Our target is a CMP/dCMP-type deaminase domain-containing protein from Bacteria, and we are following a 63-residue minibinder through a series of substitutions.

Target: MITTQDYTYLERCVELAAIALEEGNEPFGSVLVSEGGDILFEDYNKISSGDPTKHPEFAIAQFASIHLSESERHHATVYTSGEHCPMCASAHGLAGLGRIVYASSSAQLREWRKEWGQKASNLKR

Starting binder, our first baseline: MTTKEKAERQLKALNKAVKEGRIKNKEEQYAALMQLFGPLIEKDPNLKLYFDEETDEFKIKEV

Computed backbone of the complex, before any changes:
């Protein structure tokens, strides 16, 4: 169940996503939160550096692998503005990280996509 | 900052990126919208984002 505190962390993620976008990157932001509710690490997309793997979810997996015990990783939560790509999902699993919470479309947001005439199409580029 | 003020900041970043050609089509705009506004919309159901076809911009209003 999504708590009020979960939404606070998600708000930080979307703030970080805006910073990424302002800096010329894709709008992804993520935070790593301990079982006790402490933000341990936060990052945003930095692919404008020329490194296409500069994803915040990947940096989180690297940070957690270096700095947290197996138990701490298992009980930590990753919050993110958008869903993990295949690279980041694999890294999350290899690091033994626990719960993922991401900003998902609400009924209201799905209504907007329908109202705007959004087709269910993704152009591969 | 209030939720509305945060949403207005996010919207400004999005619309600027569109005008500068860094976000090129509606599919990319929708993807960015989802990643910038989801938690804010969920937190404050009185905020409504909409697309203004006359200005070709996303805008926000409080209802």
């Amino acid at each position: 169940m999504i708590t009020t505190q979960d939404y606070t962390y998600l708000e930080r993620c979307v703030e970080l996503a805006a910073i990424a976008l302002e800096e010329g990157n894709e709008p992804f932001g993520s935070v790593l939160v301990s079982e006790g509710g402490d933000i341990l690490f936060e990052d945003y997309n930095k692919i404008s550096s020329g490194d296409p793997t500069k994803h915040p979810e990947f940096a989180i997996a690297q940070f957690a692998s270096i700095h947290l015990s197996e138990s701490e990783r298992h009980h930590a939560t990753v919050y993110t503005s958008g869903e993990h790509c295949p690279m980041c999902a694999s890294a999350h699993g290899l690091a033994g990280l626990g719960r993922i919470v991401y900003a998902s479309s609400s009924a209201q947001l799905r209504e907007w996509r329908k109202e705007w005439g959004q087709k269910a199409s993704n152009l591969k580029r | 900052m209030t939720t509305k003020e945060k949403a207005e900041r996010q919207l400004k970043a999005l619309n600027k990126a569109v005008k500068e050609g860094r976000i090129k089509n509606k599919e990319e705009q929708y993807a960015a919208l989802m990643q910038l506004f989801g938690p804010l919309i969920e937190k404050d159901p009185n905020l409504k984002l909409y697309f203004d076809e006359e200005t070709d911009e996303f805008k926000i209003k409080e209802v």

Everything here is computed, not measured: the structures are models, and each verdict on binding is read from those models.

### Round 1: L14Y + L49I

What L14Y + L49I produces, where the target is concerned, is weaker predicted binding, so the baseline stays. In the baseline, binder Leu14, on the first helix, only grazes the target's Leu21, while binder Leu49, on the first strand, rests against the target's Trp112. The model can't place either new side chain reliably, so there are no new contacts to read. Perhaps the altered side-chain shapes fit less well, but the pair doesn't tell us which one matters.

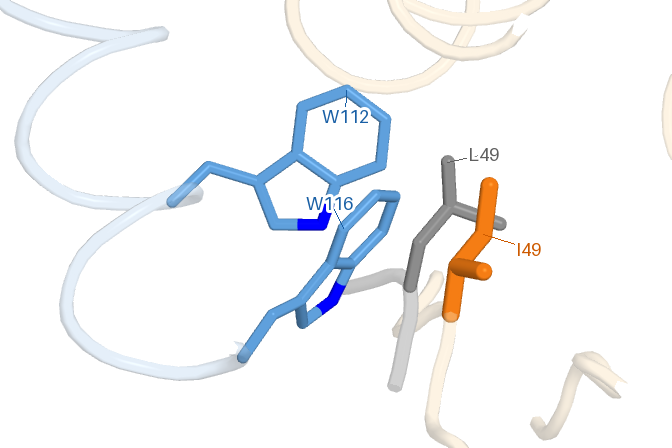
L49I on the binder, with the old side chain in gray, the new one in orange, and the target's Trp112 and Trp116 in blue. Dashes in these pictures mark polar contacts in a single prediction; the text goes by what most predictions agree on, which may be fewer bonds.

### Round 2: L36S

Consider L36S, which tends to worsen predicted binding, and by a large margin. The baseline keeps its leucine. Leu36 sits on the binder's second helix, nestled against the target's Ala17, Ala18 and Pro27, a nonpolar patch. Serine's position at the interface can't be trusted in the model. The likely reason is simple: serine is small and polar, and it offers little to a greasy surface.

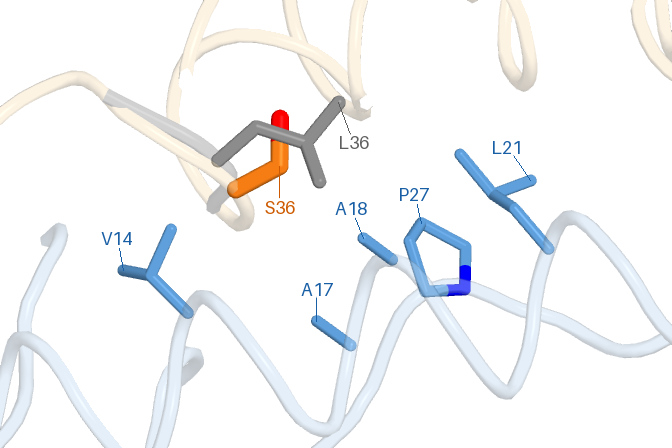
L36S on the binder, beside the target's Val14, Ala17, Ala18, Leu21 and Pro27.

### Round 3: I41Y + K43R + L49F

Consequence of I41Y + K43R + L49F: weakened predicted binding, and none of the three is kept. In the baseline, binder Ile41 on the second helix touches the target's Gln108 and Trp112. Two turns of chain away in our story, but on the same helix, binder Lys43 pairs its positive charge with the target's Glu11. Binder Leu49, on the first strand, meets Trp112 again. None of the replacements has a dependable placement. Arginine keeps the charge, so added bulk at 41 and 49 is one possible culprit, but the round can't separate them.

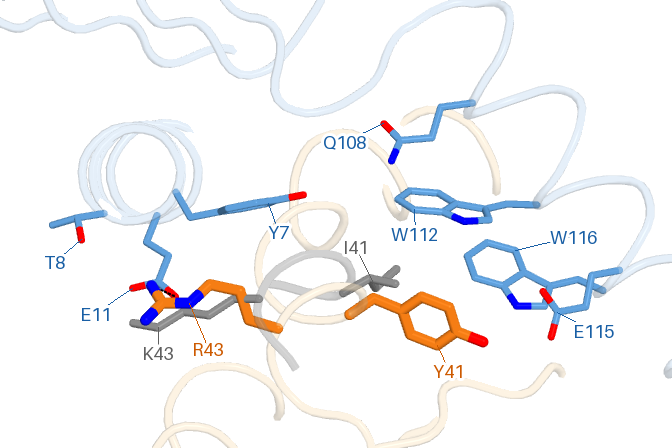
K43R and I41Y on the binder, with the target's Tyr7, Thr8, Glu11, Gln108, Trp112, Glu115 and Trp116.

### Round 4: R22I

Upon R22I, the complex with the target is predicted to form less readily, and the baseline stands. Arg22 lies in the loop between the binder's two helices. Its side chain hydrogen-bonds to the backbone of the target's Leu21 and also lies against the target's Gly24. Isoleucine's pose is too uncertain to give contacts. Still, its side chain can't hydrogen-bond at all, which plausibly explains the loss.

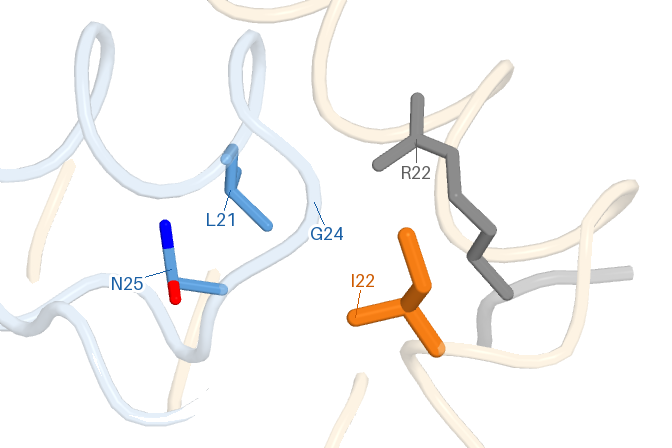
R22I on the binder, near the target's Leu21, Gly24 and Asn25.

### Round 5: R22M

What R22M produces, where the target is concerned, is much weaker predicted binding; again, Arg22 stays. The starting contacts are those we've just seen: the hydrogen bond to the target's Leu21 backbone and the touch on Gly24. Methionine is long and flexible, but it too settles nowhere the model is sure of. Like isoleucine, it can't replace arginine's hydrogen bond, which may be the common problem. Why it fares worse than isoleucine, the contacts don't say.

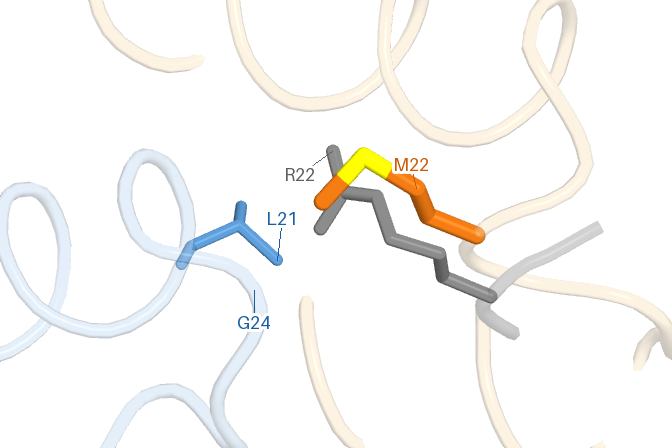
R22M on the binder, near the target's Leu21 and Gly24.

### Round 6: I41L

Consider I41L, which tends to improve predicted binding, and plainly so. It becomes the new baseline. On the binder's second helix, Ile41 touches the target's Gln108 and Trp112; Leu41 keeps Gln108 but trades Trp112 for Leu109. Nearby, binder Ala13 now meets the target's Leu21, binder Glu42 reaches Ser106, and the backbone of binder Leu47 hydrogen-bonds to Gln108. Both side chains are nonpolar and equal in size, so the gain probably comes from shape, with leucine the better fit.

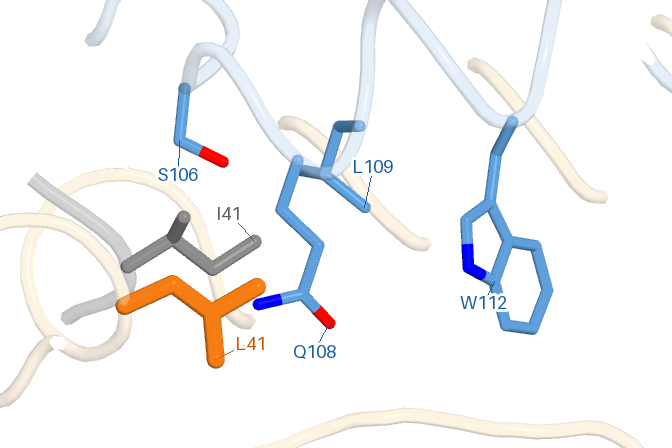
I41L on the binder, with the target's Ser106, Gln108, Leu109 and Trp112.

### Round 7: Q35R

Consequence of Q35R: weakened predicted binding, so glutamine remains in the baseline. Gln35, on the binder's second helix, hydrogen-bonds to the target's Ser81 and to the backbone of Pro27, and it also lies against Phe28, Ser81 and Gly82. Arginine still touches Pro27, Phe28 and Ser81, but both hydrogen bonds are gone, along with the contact to Gly82. Losing those polar links is the likely cost.

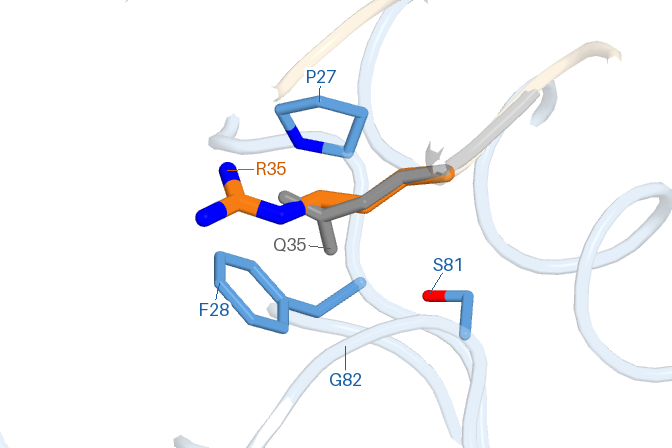
Q35R on the binder, with the target's Pro27, Phe28, Ser81 and Gly82.

### Round 8: Q35R + E42P

Upon Q35R + E42P, the complex with the target is predicted to form far less readily, and neither substitution is kept. We know Gln35 and its two hydrogen bonds. Binder Glu42, further along the same helix, touches the target's Tyr7 and Ser106, and its side chain hydrogen-bonds to the backbone of Ala107. Neither replacement is placed with confidence. Since Q35R alone costs less against this same baseline, the extra damage seems to come with E42P, perhaps because proline can't make Glu42's side-chain hydrogen bond.

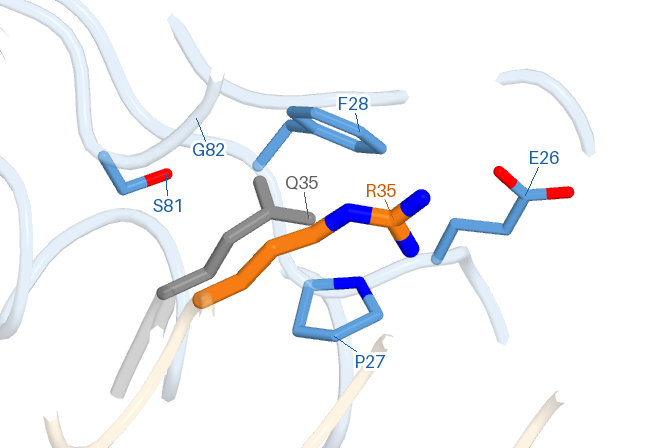
Q35R on the binder, with the target's Glu26, Pro27, Phe28, Ser81 and Gly82.

### Round 9: E42P

What E42P produces, where the target is concerned, is much weaker predicted binding, this time with no other substitution to share the blame. The baseline keeps Glu42, with its contacts to the target's Tyr7 and Ser106 and its hydrogen bond to the Ala107 backbone. Proline's own contacts can't be read reliably. The same inference holds: its side chain has no polar group to take over that hydrogen bond.

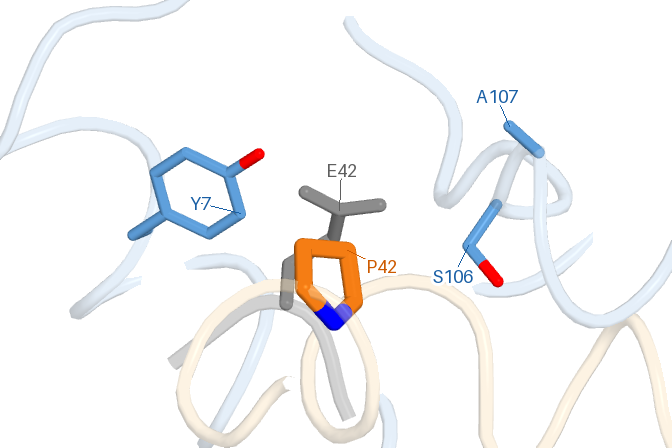
E42P on the binder, with the target's Tyr7, Ser106 and Ala107.

### Round 10: R9L + L40I + L41I

Consider R9L + L40I + L41I, which tends to worsen predicted binding severely, so all three are dropped. Binder Arg9, on the first helix, forms a salt bridge with the target's Glu22. On the second helix, binder Leu40 lies against Glu11, and Leu41 against Gln108 and Leu109. The model offers no trustworthy positions for the new side chains. Leucine at 9 has no charge to offer Glu22, a plausible loss, and L41I also reverses the substitution adopted in round 6. Their shares can't be separated.

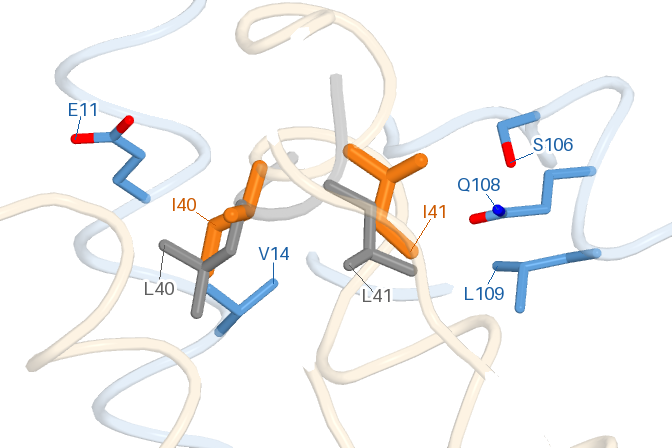
L41I and L40I on the binder, with the target's Glu11, Val14, Ser106, Gln108 and Leu109.

### Round 11: Q10M

Consequence of Q10M: weakened predicted binding, and the baseline holds. Gln10, on the binder's first helix, hydrogen-bonds through its side chain to the backbone of the target's Val14. Methionine swaps that for nonpolar contact with Val14 and Ala18. Elsewhere, binder Leu14 picks up the target's Leu21 and binder Tyr30 picks up Trp112, but binder Gln35 loses its hydrogen bond to Ser81. Two hydrogen bonds gone may outweigh the added greasy contact.

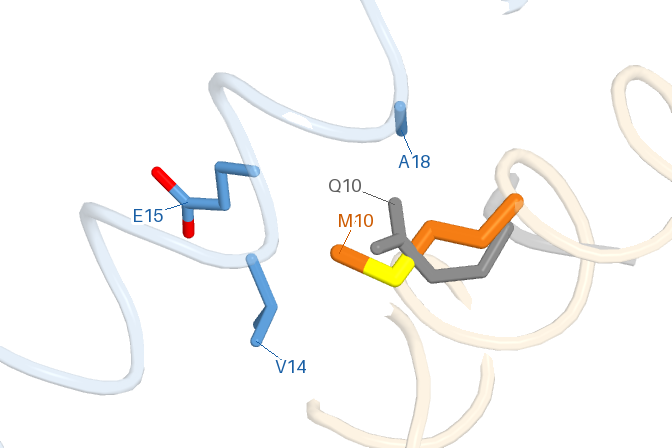
Q10M on the binder, with the target's Val14, Glu15 and Ala18.

### Round 12: A32L

Upon A32L, the complex with the target is predicted to form far less readily, so alanine stays. Ala32, on the binder's second helix, makes only slight contact with the target's Pro27. On paper, a larger nonpolar side chain might find more to touch there. But leucine has no reliable place in the model, and the contacts don't explain why the penalty is so large.

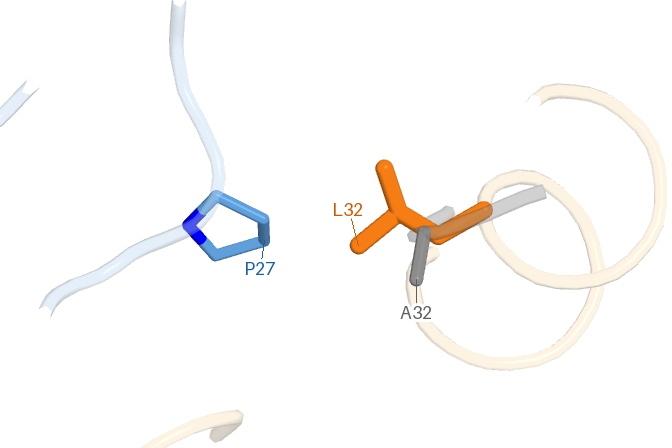
A32L on the binder, next to the target's Pro27.

### Round 13: L33F + Y50L + F51V

What L33F + Y50L + F51V produces, where the target is concerned, is much weaker predicted binding, and the baseline is unchanged. All three binder residues look toward the target's Trp112: Leu33 from the second helix with solid contact, Tyr50 and Phe51 from the first strand with only a light touch. None of the new side chains is confidently placed. Two of the swaps remove an aromatic ring near a tryptophan, which may hurt, though the round doesn't isolate any of them.

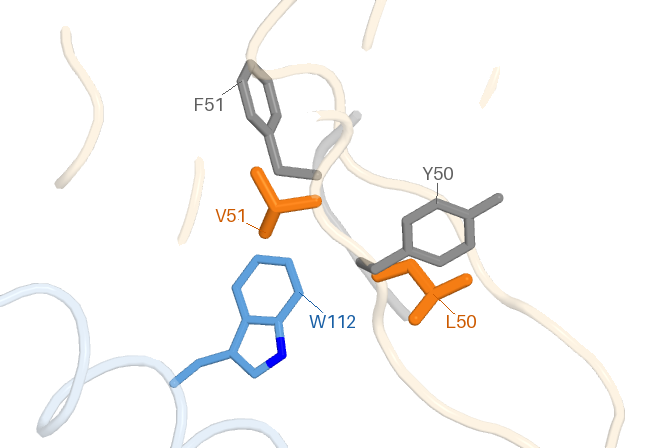
F51V and Y50L on the binder, laid onto the earlier design's pose, with the target's Trp112.

### Round 14: K6L + Q35R

Consider K6L + Q35R, which tends to leave predicted binding about where it was; the baseline isn't replaced. Binder Lys6, on the first helix, makes salt bridges with the target's Glu11 and Glu15. Leucine keeps only a nonpolar touch on Glu15. Arg35 loses the glutamine's hydrogen bonds, as before. Meanwhile, binder Arg9 gains a salt bridge with Glu15, and binder Leu40 gains contact with Val14. Q35R alone ranks worse than this baseline, so K6L appears to offset it here, possibly because Arg9 takes over some of the lost charge pairing.

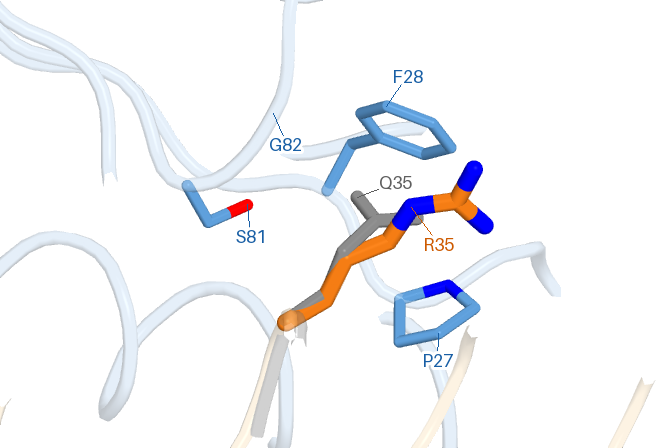
Q35R on the binder, with the target's Pro27, Phe28, Ser81 and Gly82.

### Round 15: A32Y + Q35R

Consequence of A32Y + Q35R: strengthened predicted binding, and the pair becomes the new baseline. Where binder Ala32 only grazes Pro27, Tyr32 lies against both Leu21 and Pro27 of the target. Arg35 touches Pro27, Phe28 and Ser81. Binder Lys16 and Arg22 gain hydrogen bonds to the target's backbone at Glu22 and Asn25, while Lys6 loses its salt bridge with Glu15, Ile23 its contact with Leu21, and Glu42 its contact with Ser106. Because Q35R alone falls short, Tyr32 seems to make the difference in this pairing, probably through its larger contact surface.

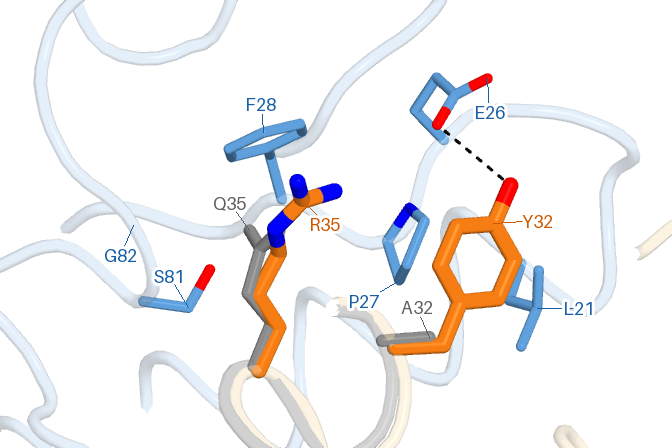
Q35R and A32Y on the binder, with the target's Leu21, Glu26, Pro27, Phe28, Ser81 and Gly82.

### Round 16: E27K + R35T

Upon E27K + R35T, the complex with the target is predicted to form far less readily, and the baseline keeps both residues. Both sit on the binder's second helix. Glu27 forms a salt bridge with the target's Arg113, and Arg35 lies along Pro27, Phe28 and Ser81. The new side chains have no dependable pose. Lysine would set a positive charge against Arg113, a likely problem, but threonine's shorter reach may contribute as well.

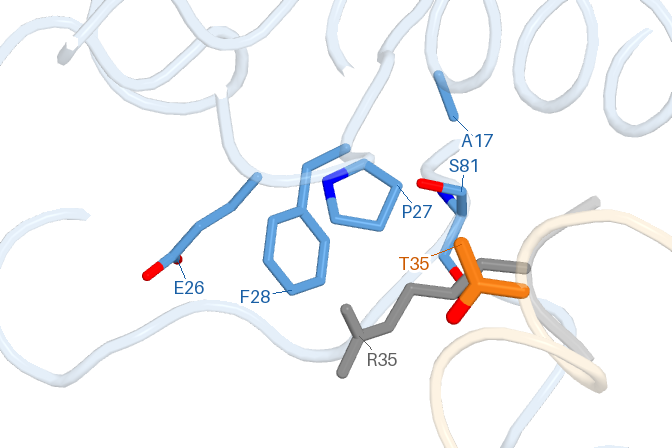
R35T on the binder, with the target's Ala17, Glu26, Pro27, Phe28 and Ser81.

### Round 17: R22Q + K26A + R35I

What R22Q + K26A + R35I produces, where the target is concerned, is much weaker predicted binding; nothing is carried forward. Yet Gln22 keeps arginine's contacts with the target's Leu21, Gly24 and Asn25, and Ile35 still touches Pro27, Phe28 and Ser81. Binder Ala26, at the start of the second helix, exchanges lysine's contact with Trp116 for one with Ala120. Binder Met34 and Phe58 gain contacts with Leu109 and Trp116, while Tyr30 loses a hydrogen bond to Ser105, Lys16 one to the Glu22 backbone, and Ala13 its touch on Ala18. These changes don't account for so large a drop.

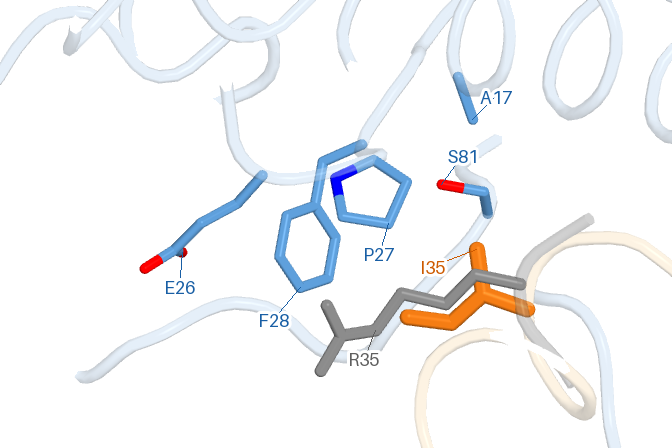
R35I on the binder, with the target's Ala17, Glu26, Pro27, Phe28 and Ser81.

### Round 18: Q10A + Y32D + E42P

Consider Q10A + Y32D + E42P, which tends to improve predicted binding, and it becomes the new baseline. Binder Ala10 gives up the hydrogen bond to the target's Val14 backbone for faint contacts. Asp32 keeps Pro27 but leaves Leu21, and Pro42 still touches Tyr7. The whole pose shifts: binder Thr3 now hydrogen-bonds to Glu11, and Lys6 lies against Glu11 and Glu15, while Ala13 and Lys16 lose contacts. Proline fails at 42 in earlier rounds, but in this baseline Glu42 touches only Tyr7, so there may be less to lose. Which substitution helps remains open.

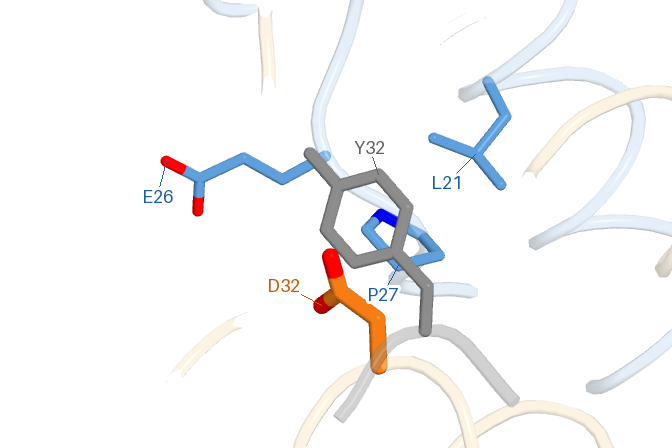
Y32D on the binder, with the target's Leu21, Glu26 and Pro27.

### Round 19: K19M + Y30K + F51Y

Consequence of K19M + Y30K + F51Y: badly weakened predicted binding, and the baseline survives. Binder Lys19, on the first helix, has no steady partner before or after. Tyr30, on the second helix, lies against the target's Trp112, Arg113 and Trp116 and hydrogen-bonds to the Gly117 backbone; Lys30 holds none of this. On the first strand, Phe51 goes from firm contact with Trp116, Ala120 and Ser121 to a light touch on Ala120 as tyrosine. The pose shifts too, and binder Glu27 loses its salt bridge with Arg113. Losing the aromatic ring at 30 is a likely factor, not an isolated one.

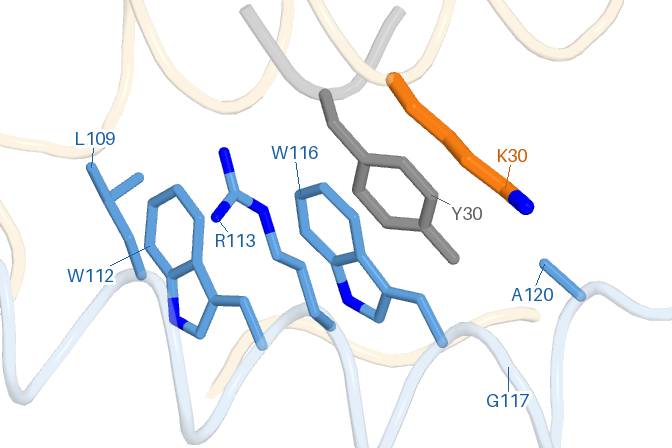
Y30K on the binder, with the target's Leu109, Trp112, Arg113, Trp116, Gly117 and Ala120.

### Where we end up

The overall best is the design from round 18, predicted to bind far better than the starting one. It carries Q10A, A32D, Q35R, I41L and E42P.

Final binder: MTTKEKAERALKALNKAVKEGRIKNKEEQYADLMRLFGPLLPKDPNLKLYFDEETDEFKIKEV

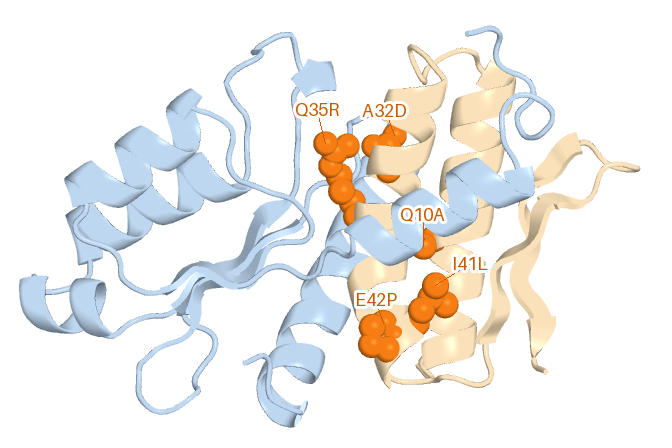
The whole final complex, with the target in pale blue, the binder in pale orange, and side chains that differ from the start as orange spheres.

### What this target wants

The predictions favor a binder whose second helix carries most of the interface. Position 36 wants a nonpolar side chain against Ala17 and Pro27 of the target; serine there is costly. Position 41 favors leucine over isoleucine. Tyr30, Leu33, Leu49 and Phe51 of the binder surround the target's Trp112 and Trp116, and the predictions favor keeping them, though every test there came in a group.

Charge matters around the edge. In the final model, binder Lys6 and Lys43 face the target's Glu11, Arg9 faces Glu22, and Glu27 faces Arg113. Matching opposite charges is the sensible default, although losing Lys6 was tolerated in one pairing. In the loop, position 22 favors arginine over isoleucine or methionine, most likely for its hydrogen bond to the target's backbone.

Other positions depend on their surroundings. Arginine at 35 costs binding alone but sits in the best design. Position 32 rejects leucine, yet tyrosine and then aspartate appear in improved designs. Proline at 42 fails alone and is accepted later, in company. At 10, methionine does worse than glutamine, while alanine is part of a winning group.

So the predictions favor keeping the greasy center and the charge pairs, avoiding polar side chains at 36 and purely nonpolar ones at 22, and retesting the context-dependent positions whenever the baseline changes.